Student: A phenylalanine on a helix, with a second one close by, stands out at this site on the OsmC family peroxiredoxin from Cytophagales.

The target sequence is: MKQHKAKAQWNGSLKEGNGEFETGRGNVKTGYSFASRFGDDTKATSPEELIGAAHAGCFSMFLSALVDKQNLKADYIKTNADVTLGETDGAPTILKIALTTEAKIPNMQDSDFQKLVKDAKTGCPVSKALASVPEITVSATLTE

The starting nanobody, numbered sequentially along its chain, is: EVQLVESGGGLVQAGGSLRLSCVASGISSDLPFMAWYRQPPGNERDWVATILGGSTRYADSVKGRFTVSRDNAKNTLYLQMNSLEPEDTATYYCWDVILKIWGQGTLVTVSS

Structure prediction before any mutation:
Amino acid sequence: MKQHKAKAQWNGSLKEGNGEFETGRGNVKTGYSFASRFGDDTKATSPEELIGAAHAGCFSMFLSALVDKQNLKADYIKTNADVTLGETDGAPTILKIALTTEAKIPNMQDSDFQKLVKDAKTGCPVSKALASVPEITVSATLTE
Amino acid sequence: EVQLVESGGGLVQAGGSLRLSCVASGISSDLPFMAWYRQPPGNERDWVATILGGSTRYADSVKGRFTVSRDNAKNTLYLQMNSLEPEDTATYYCWDVILKIWGQGTLVTVSS
Repeated sequence: MKQHKAKAQWNGSLKEGNGEFETGRGNVKTGYSFASRFGDDTKATSPEELIGAAHAGCFSMFLSALVDKQNLKADYIKTNADVTLGETDGAPTILKIALTTEAKIPNMQDSDFQKLVKDAKTGCPVSKALASVPEITVSATLTE
Repeated sequence: EVQLVESGGGLVQAGGSLRLSCVASGISSDLPFMAWYRQPPGNERDWVATILGGSTRYADSVKGRFTVSRDNAKNTLYLQMNSLEPEDTATYYCWDVILKIWGQGTLVTVSS
């Protein structure tokens, strides 16, 4: 059983304040605010972007492990995540996570690749932790 | 104190159009996460549309007929309602999703 730690601090009021995320090892440290989460500021991050990054990272590692079990090795797996924040019953709600993946895996057939993508979508721990998100999709492309 | 005030309701014939306004007042009123709800006579409030930043979502019953927009300079949220049907008769409310504030409502009556 392994623990992974993280922390955050919020300073001041909701609209005029700011916050910071930090991973437990201190090697990722980044700001967020009302304006970056809900408004037009693109220079800081959001809780939703961190969820997206965590999901994309977990999915890519898990897919890599499934490729290893086929006695193949990926050159790379690139995954983008789009996390949709909206509302349900008047409350802020994450409605969808759409993953888009590009992978280069020599000697892998597309049909086998797509099966592994489906398995990684449902099998990765972060996907399981986010199972309450109503819609999670993956679109994956095997590159030459 | 932040307040939301709707206006623009009234009586309109089926097939007609109305534009509702929701004006925010009080403290800084950059309100990027807003929604429209409606309450038909004798029924519960139903979701109509939501806007977050530049993204919009609509209930299936109003897709293609209703459009949400925002004028940040005027702190005003709009609901453009076209091709109105008698089933659109309701009191329309704006809702701030973050601050959890309802407006007072504006009545729309669509006659056949």

Tutor: Every structure and binding effect here is computed, not measured.

Student: The starting design has no reliable pose, so no contacts to describe. What does p.Gly53Asn in the binder's CDR2 do?

Tutor: It is predicted to improve binding and is carried forward. The asparagine rests against target Gly39 and hydrogen-bonds to its backbone and to target Asp40, which probably anchors CDR2 to this loop.

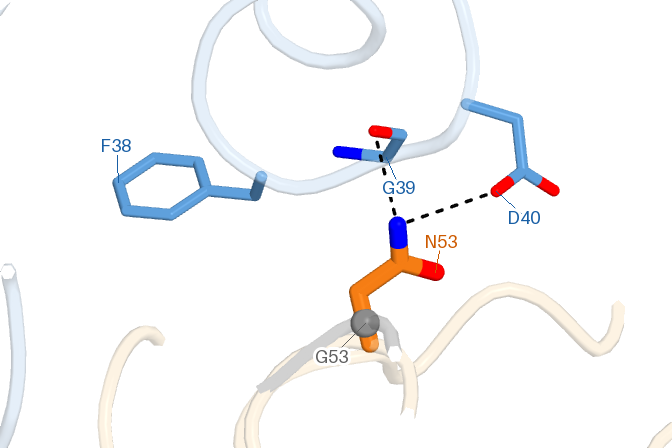
Substitution p.Gly53Asn, with the old residue gray, the new one orange, and target Phe38, Gly39 and Asp40 blue. Here and below, any dashes link polar atoms that lie close in one sampled model; the text goes by what most predictions agree on, which may be fewer bonds.

Student: Binder Asp30 hydrogen-bonds through its backbone to target Lys15, and binder Leu52 lies against target Phe38 and Leu85. What about p.Asp30Leu/p.Leu52Phe?

Tutor: It ranks worse than the best design so far, with no dependable pose. The ring may crowd the leucine's space, but either substitution could be responsible.

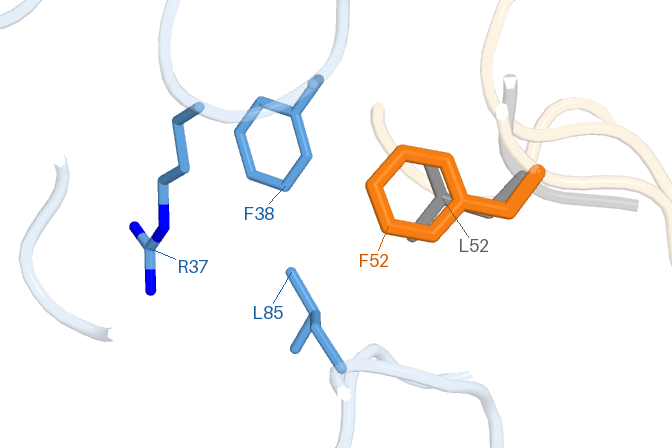
Substitution p.Leu52Phe with target Arg37, Phe38 and Leu85.

Student: And p.Phe33Ile/p.Val97Ile? Binder Phe33 touches target Phe38, Leu85, Gly86, Glu87 and Pro92, while binder Val97 meets target Glu87, Ala91 and Pro92.

Tutor: That is a far poorer predicted binder, and its placement is uncertain. Both positions stay hydrophobic, so shape probably matters here.

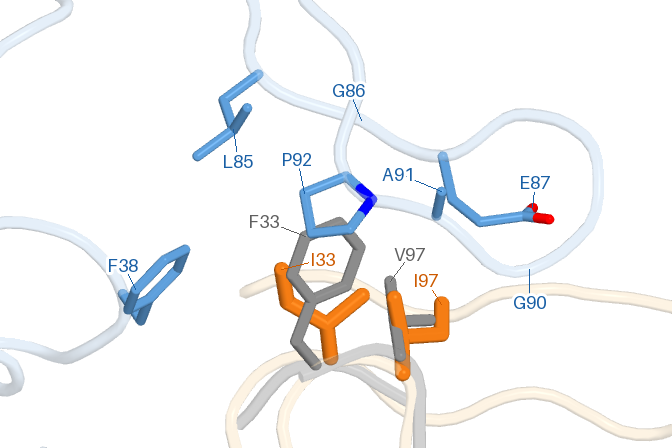
Substitutions p.Phe33Ile/p.Val97Ile with target Phe38, Glu87, Ala91 and Pro92.

Student: Binder Thr50 hydrogen-bonds to target Glu87. How does p.Thr50Trp fare?

Tutor: It is predicted to be neutral and is not kept. Tryptophan leans on target Gly86 and Glu87, perhaps offsetting the lost hydrogen bond.

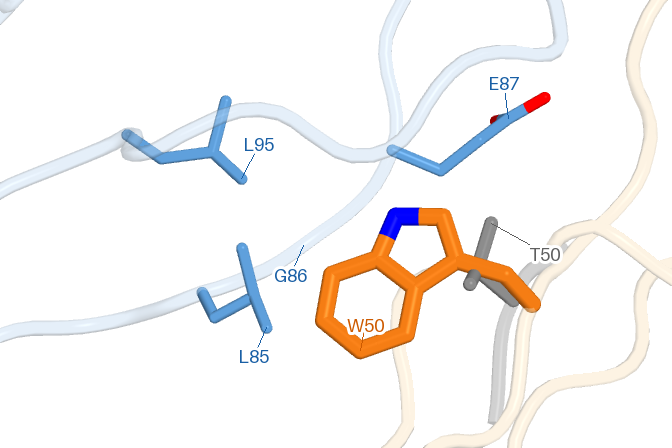
Substitution p.Thr50Trp with target Leu85, Gly86, Glu87 and Leu95.

Student: What of p.Phe33Val alone, replacing the ring that spans target Phe38 and the strand residues?

Tutor: It ranks far worse and yields no trustworthy pose. Valine is probably too short to bridge helix and strands.

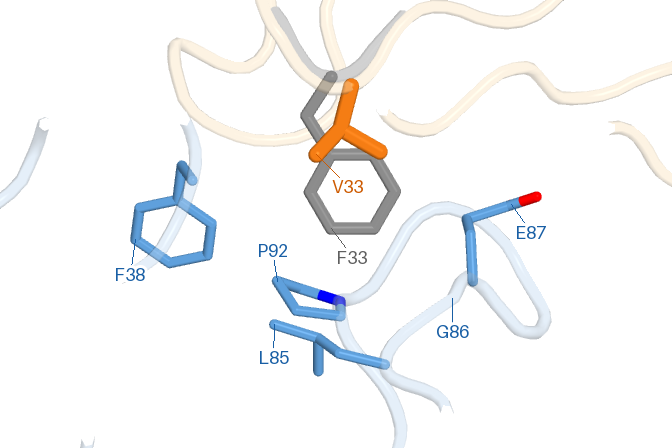
Substitution p.Phe33Val with target Phe38, Leu85, Gly86, Glu87 and Pro92.

Student: And p.Phe33Tyr, at that same patch?

Tutor: This is predicted to impair binding greatly. No clear pose emerges to explain it, though the added hydroxyl may be hard to accommodate.

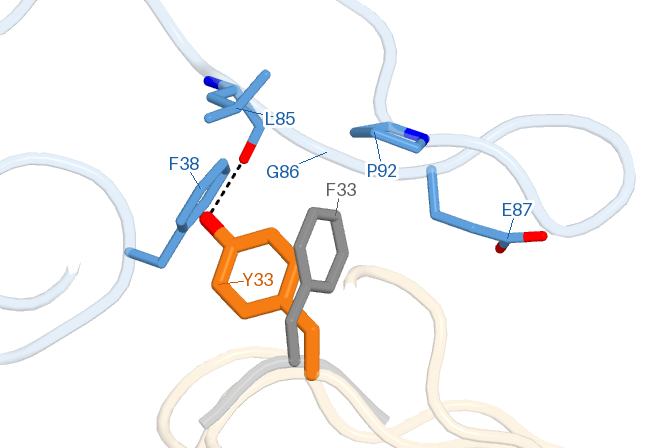
Substitution p.Phe33Tyr with target Phe38, Leu85, Gly86, Glu87 and Pro92.

Student: How about p.Asp30Ile/p.Asn53Asp? The old residues bond to target Lys15 and to target Gly39 and Asp40, respectively.

Tutor: The design ranks worse and cannot be placed reliably. A negative charge at binder position 53 might repel target Asp40, although that substitution is not isolated.

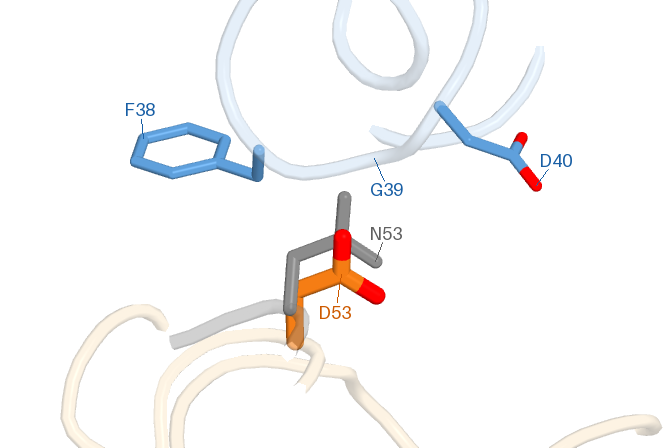
Substitution p.Asn53Asp with target Phe38, Gly39 and Asp40.

Student: In CDR3, binder Ile98 contacts target Phe34 and Phe38. What does p.Ile98Leu do?

Tutor: It is predicted to be beneficial and joins the best design so far. Leucine touches the same rings, and binder Asn53 now reaches target Phe38 too. Branching farther from the backbone may fit this aromatic surface better.

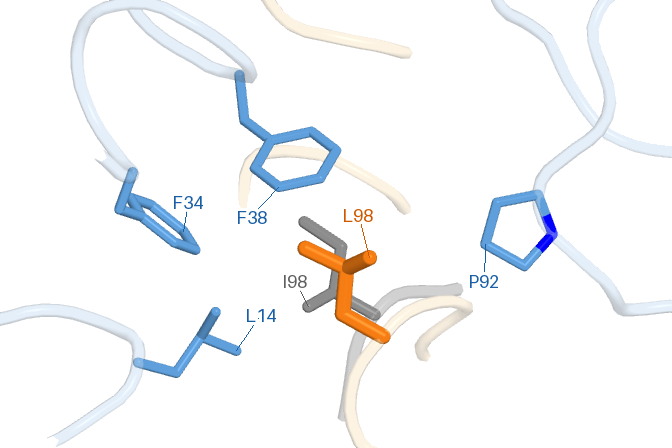
Substitution p.Ile98Leu with target Leu14, Phe34, Phe38 and Pro92.

Student: Binder Ser28, in CDR1, makes no consistent contact. What happens with p.Ser28Gln?

Tutor: The ranking is about the same, so serine stays. Glutamine lies against target Lys15, apparently adding little.

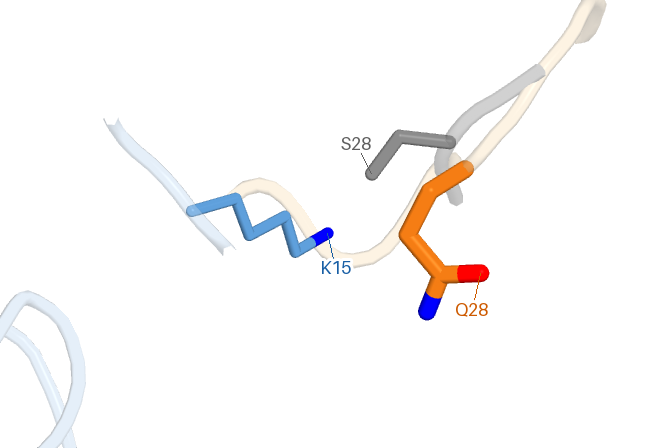
Substitution p.Ser28Gln with target Lys15.

Student: And p.Phe33Asn/p.Trp95Ser? Binder Phe33 covers its patch, while binder Trp95 sits against target Gly90 and hydrogen-bonds to its backbone.

Tutor: The pair is predicted to be strongly deleterious, leaving no credible pose. Small polar side chains probably cannot replace so much aromatic surface, but the tryptophan's share is unknown.

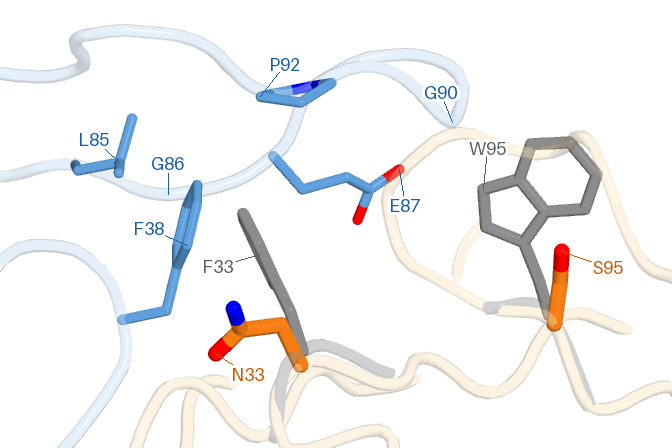
Substitutions p.Phe33Asn/p.Trp95Ser laid onto the earlier design's pose, with target Phe38, Glu87, Gly90 and Pro92.

Student: Binder Pro32 touches target Phe34 and Phe38, and binder Leu99 has no regular partner. What about p.Pro32Val/p.Leu99Asp?

Tutor: It ranks better, and both are kept. Valine retains the aromatic contacts, and aspartate forms a salt bridge with target Lys15. Binder Asp30 loses its bond to that lysine, and binder Phe33 leaves target Leu85. The charge pairing plausibly helps, though valine may contribute.

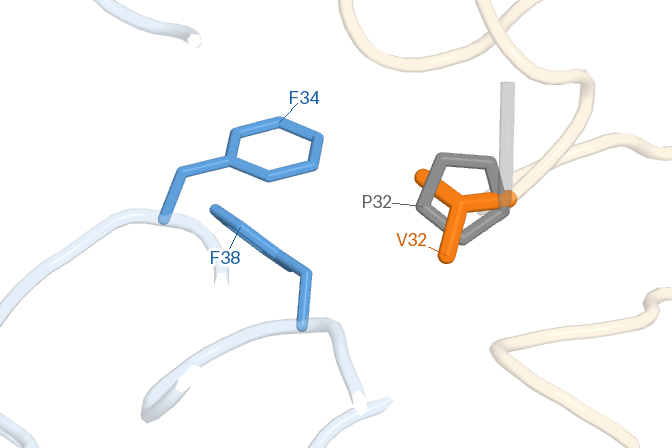
Substitution p.Pro32Val with target Phe34 and Phe38.

Student: Neither binder Leu31 nor binder Lys100 holds a steady contact. How does p.Leu31Val/p.Lys100Arg fare?

Tutor: It is a better predicted binder and becomes the best design so far. Valine has no lasting contact either, and arginine only grazes target Gly90 and Ala91. Binder Asp30 gains a salt bridge with target Lys15, while binder Asn53 leaves target Phe38. The new residues' own contacts explain little, so the effect may be indirect.

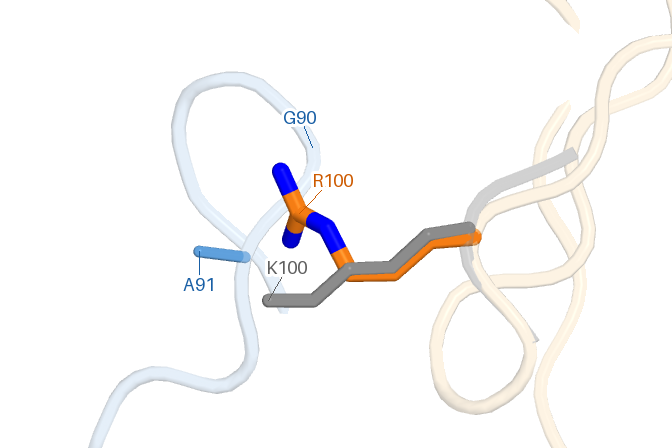
Substitution p.Lys100Arg with target Gly90 and Ala91.

Student: The backbone of binder Ser28 now bonds to target Lys15, and binder Asn53 still bonds to target Gly39 and Asp40. What of p.Ser28Gly/p.Asn53Pro?

Tutor: It ranks far worse. Glycine preserves the backbone bond, but proline meets target Phe38, Gly39 and Asp40 without hydrogen bonding. Binder Trp47 also loses its bond to target Glu87, and binder Leu52 leaves target Phe38. Proline may distort CDR2, though glycine could share the blame.

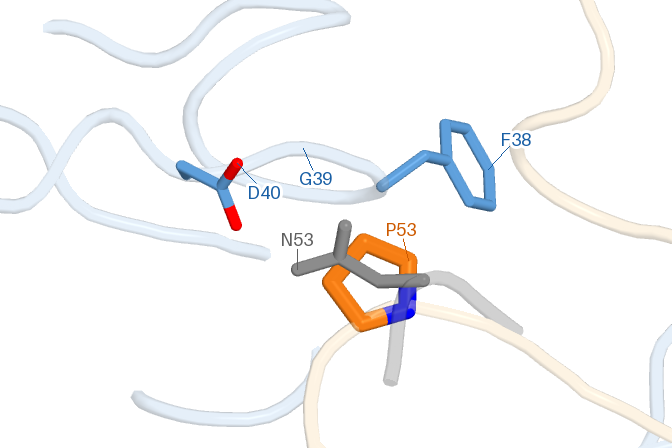
Substitution p.Asn53Pro with target Phe38, Gly39 and Asp40.

Student: And p.Ser28Gln/p.Thr50Trp, at the residues bonding to target Lys15 and Glu87?

Tutor: Together they are predicted to impair binding, although each is neutral in an earlier design. Glutamine only brushes target Lys15, tryptophan covers target Gly86, Glu87 and Leu95, and binder Val32 loses target Phe34. The added bulk seems not to repay the lost hydrogen bonds.

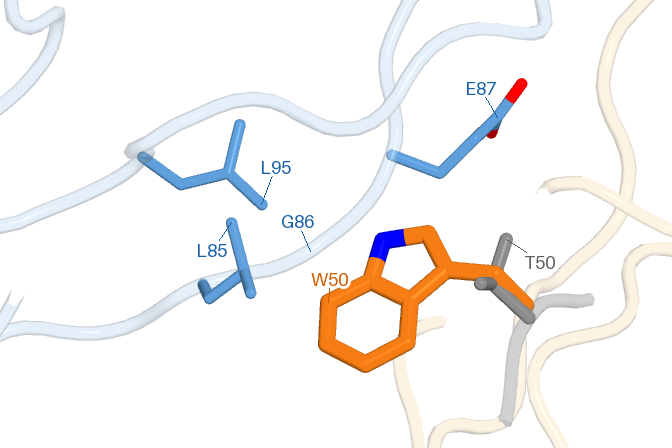
Substitution p.Thr50Trp with target Leu85, Gly86, Glu87 and Leu95.

Student: What does p.Ser28Gln do alone, given the serine's backbone bond to target Lys15?

Tutor: Now it ranks worse. Glutamine hardly reaches the lysine, and binder Asp30 loses its salt bridge. Binder Val31 replaces Val32 against target Phe34 and Phe38, and binder Asn53 bonds to the latter's backbone. CDR1 seems to shift, suggesting that this substitution's effect depends on the surrounding sequence.

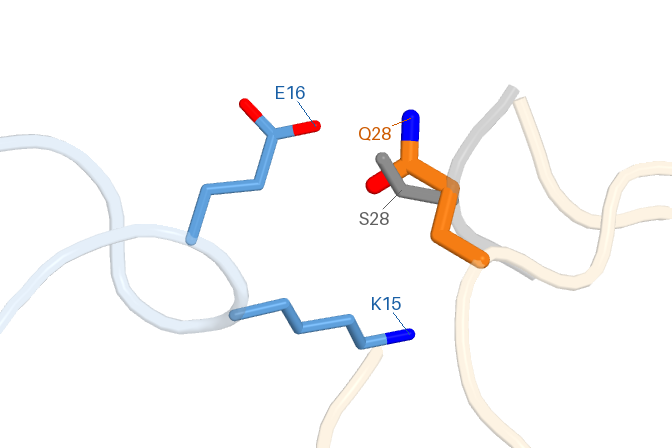
Substitution p.Ser28Gln with target Lys15 and Glu16.

Student: How about p.Asp30Gly/p.Asn53Leu, where the aspartate pairs with target Lys15 and the asparagine bonds to target Gly39 and Asp40?

Tutor: That gives a far poorer predicted binder. Glycine holds no contact, and leucine only skims target Phe38, Gly39 and Asp40. Binder Ser29 takes over target Phe34 from binder Val32. Losing polar anchors in both loops is the likely cost.

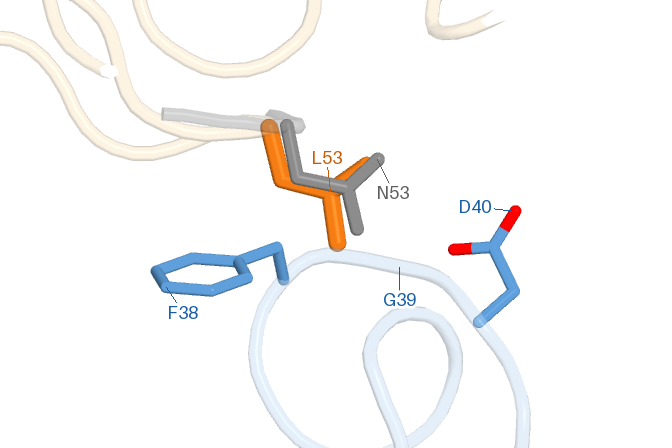
Substitution p.Asn53Leu with target Phe38, Gly39 and Asp40.

Student: Binder Phe33 touches target Phe38, Gly86, Glu87 and Pro92, and binder Asp99 pairs with target Lys15. What about p.Phe33Ile/p.Asp99Glu?

Tutor: It is predicted to be highly deleterious. Isoleucine just grazes target Glu87, and glutamate finds no stable partner. Binder Val31 again displaces Val32 at the target's phenylalanines, and binder Ser28 loses its backbone bond. Removing the ring fits the earlier pattern, but the longer acid may also hurt.

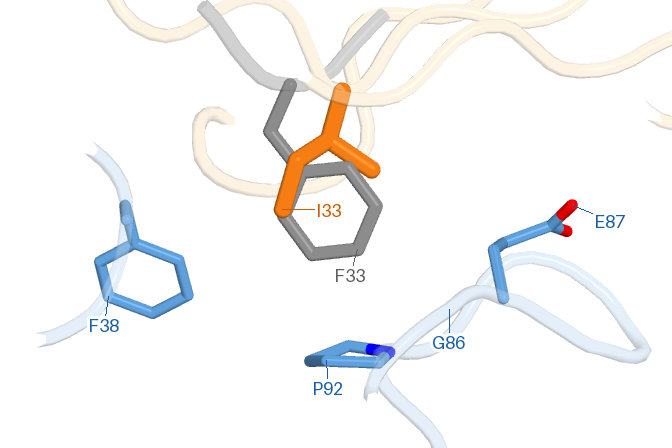
Substitution p.Phe33Ile with target Phe38, Gly86, Glu87 and Pro92.

Student: And p.Ser29Pro/p.Phe33Tyr, changing that same ring and a serine that lightly touches target Lys15?

Tutor: It ranks worse. Proline touches the lysine just as lightly. Tyrosine contacts target Phe38, Leu85, Gly86 and Pro92 and hydrogen-bonds to the glycine's backbone, but no longer rests on target Glu87. The hydroxyl may displace the ring, or proline may strain the loop.

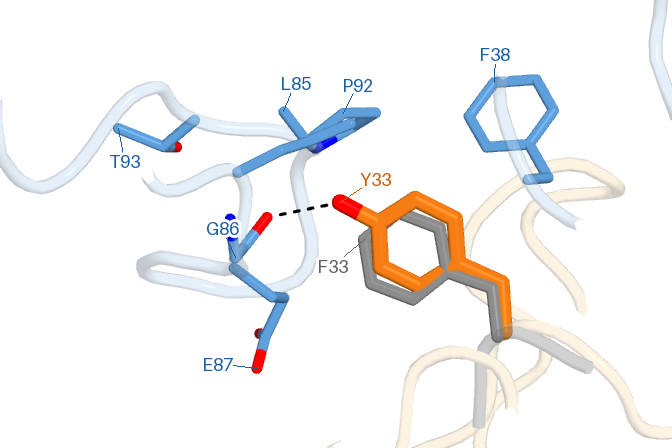
Substitution p.Phe33Tyr with target Phe38, Leu85, Gly86, Glu87 and Pro92.

Student: Which design is best overall?

Tutor: The one carrying p.Leu31Val/p.Pro32Val/p.Gly53Asn/p.Ile98Leu/p.Leu99Asp/p.Lys100Arg. It ranks far better than the start, and its interface is predicted with confidence.

Its sequence is: EVQLVESGGGLVQAGGSLRLSCVASGISSDVVFMAWYRQPPGNERDWVATILNGSTRYADSVKGRFTVSRDNAKNTLYLQMNSLEPEDTATYYCWDVLDRIWGQGTLVTVSS

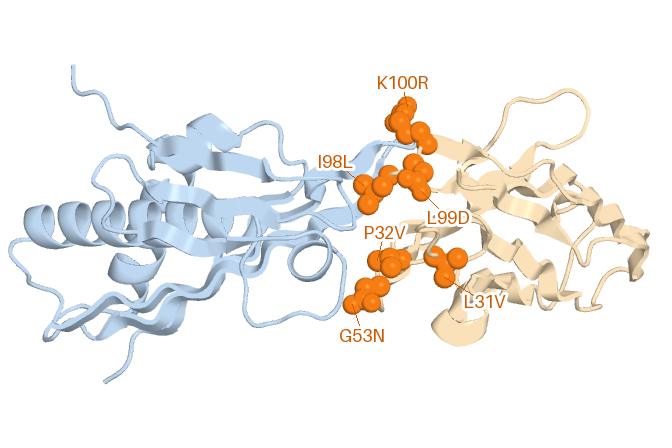
The final complex, with the target pale blue, the binder pale orange and side chains that differ from the start as orange spheres.

Student: So what does this target want from a binder?

Tutor: The predictions favor a closely fitted hydrophobic center. Binder Phe33 bridges target Phe38 and the strands, while aliphatic binder residues Val32 and Leu98 cover target Phe34 and Phe38, with binder Leu52 and Val97 alongside.

Around it they favor matched polar partners. Binder Asn53 bonds to target Gly39 and Asp40. Binder Asp30, Asp99 and the Ser28 backbone engage target Lys15. Binder Tyr37, Trp47 and Thr50 hydrogen-bond to target Glu87, and binder Tyr37 and Trp95 to the backbone of target Gly90.

They argue against replacing binder Phe33, even with tyrosine, and against glutamine at position 28 once the lysine contacts are in place. Tryptophan at 50 brings no predicted gain. Every design that replaces binder Asp30 or Asn53 ranks worse, always alongside another substitution, so keeping both is the safer choice.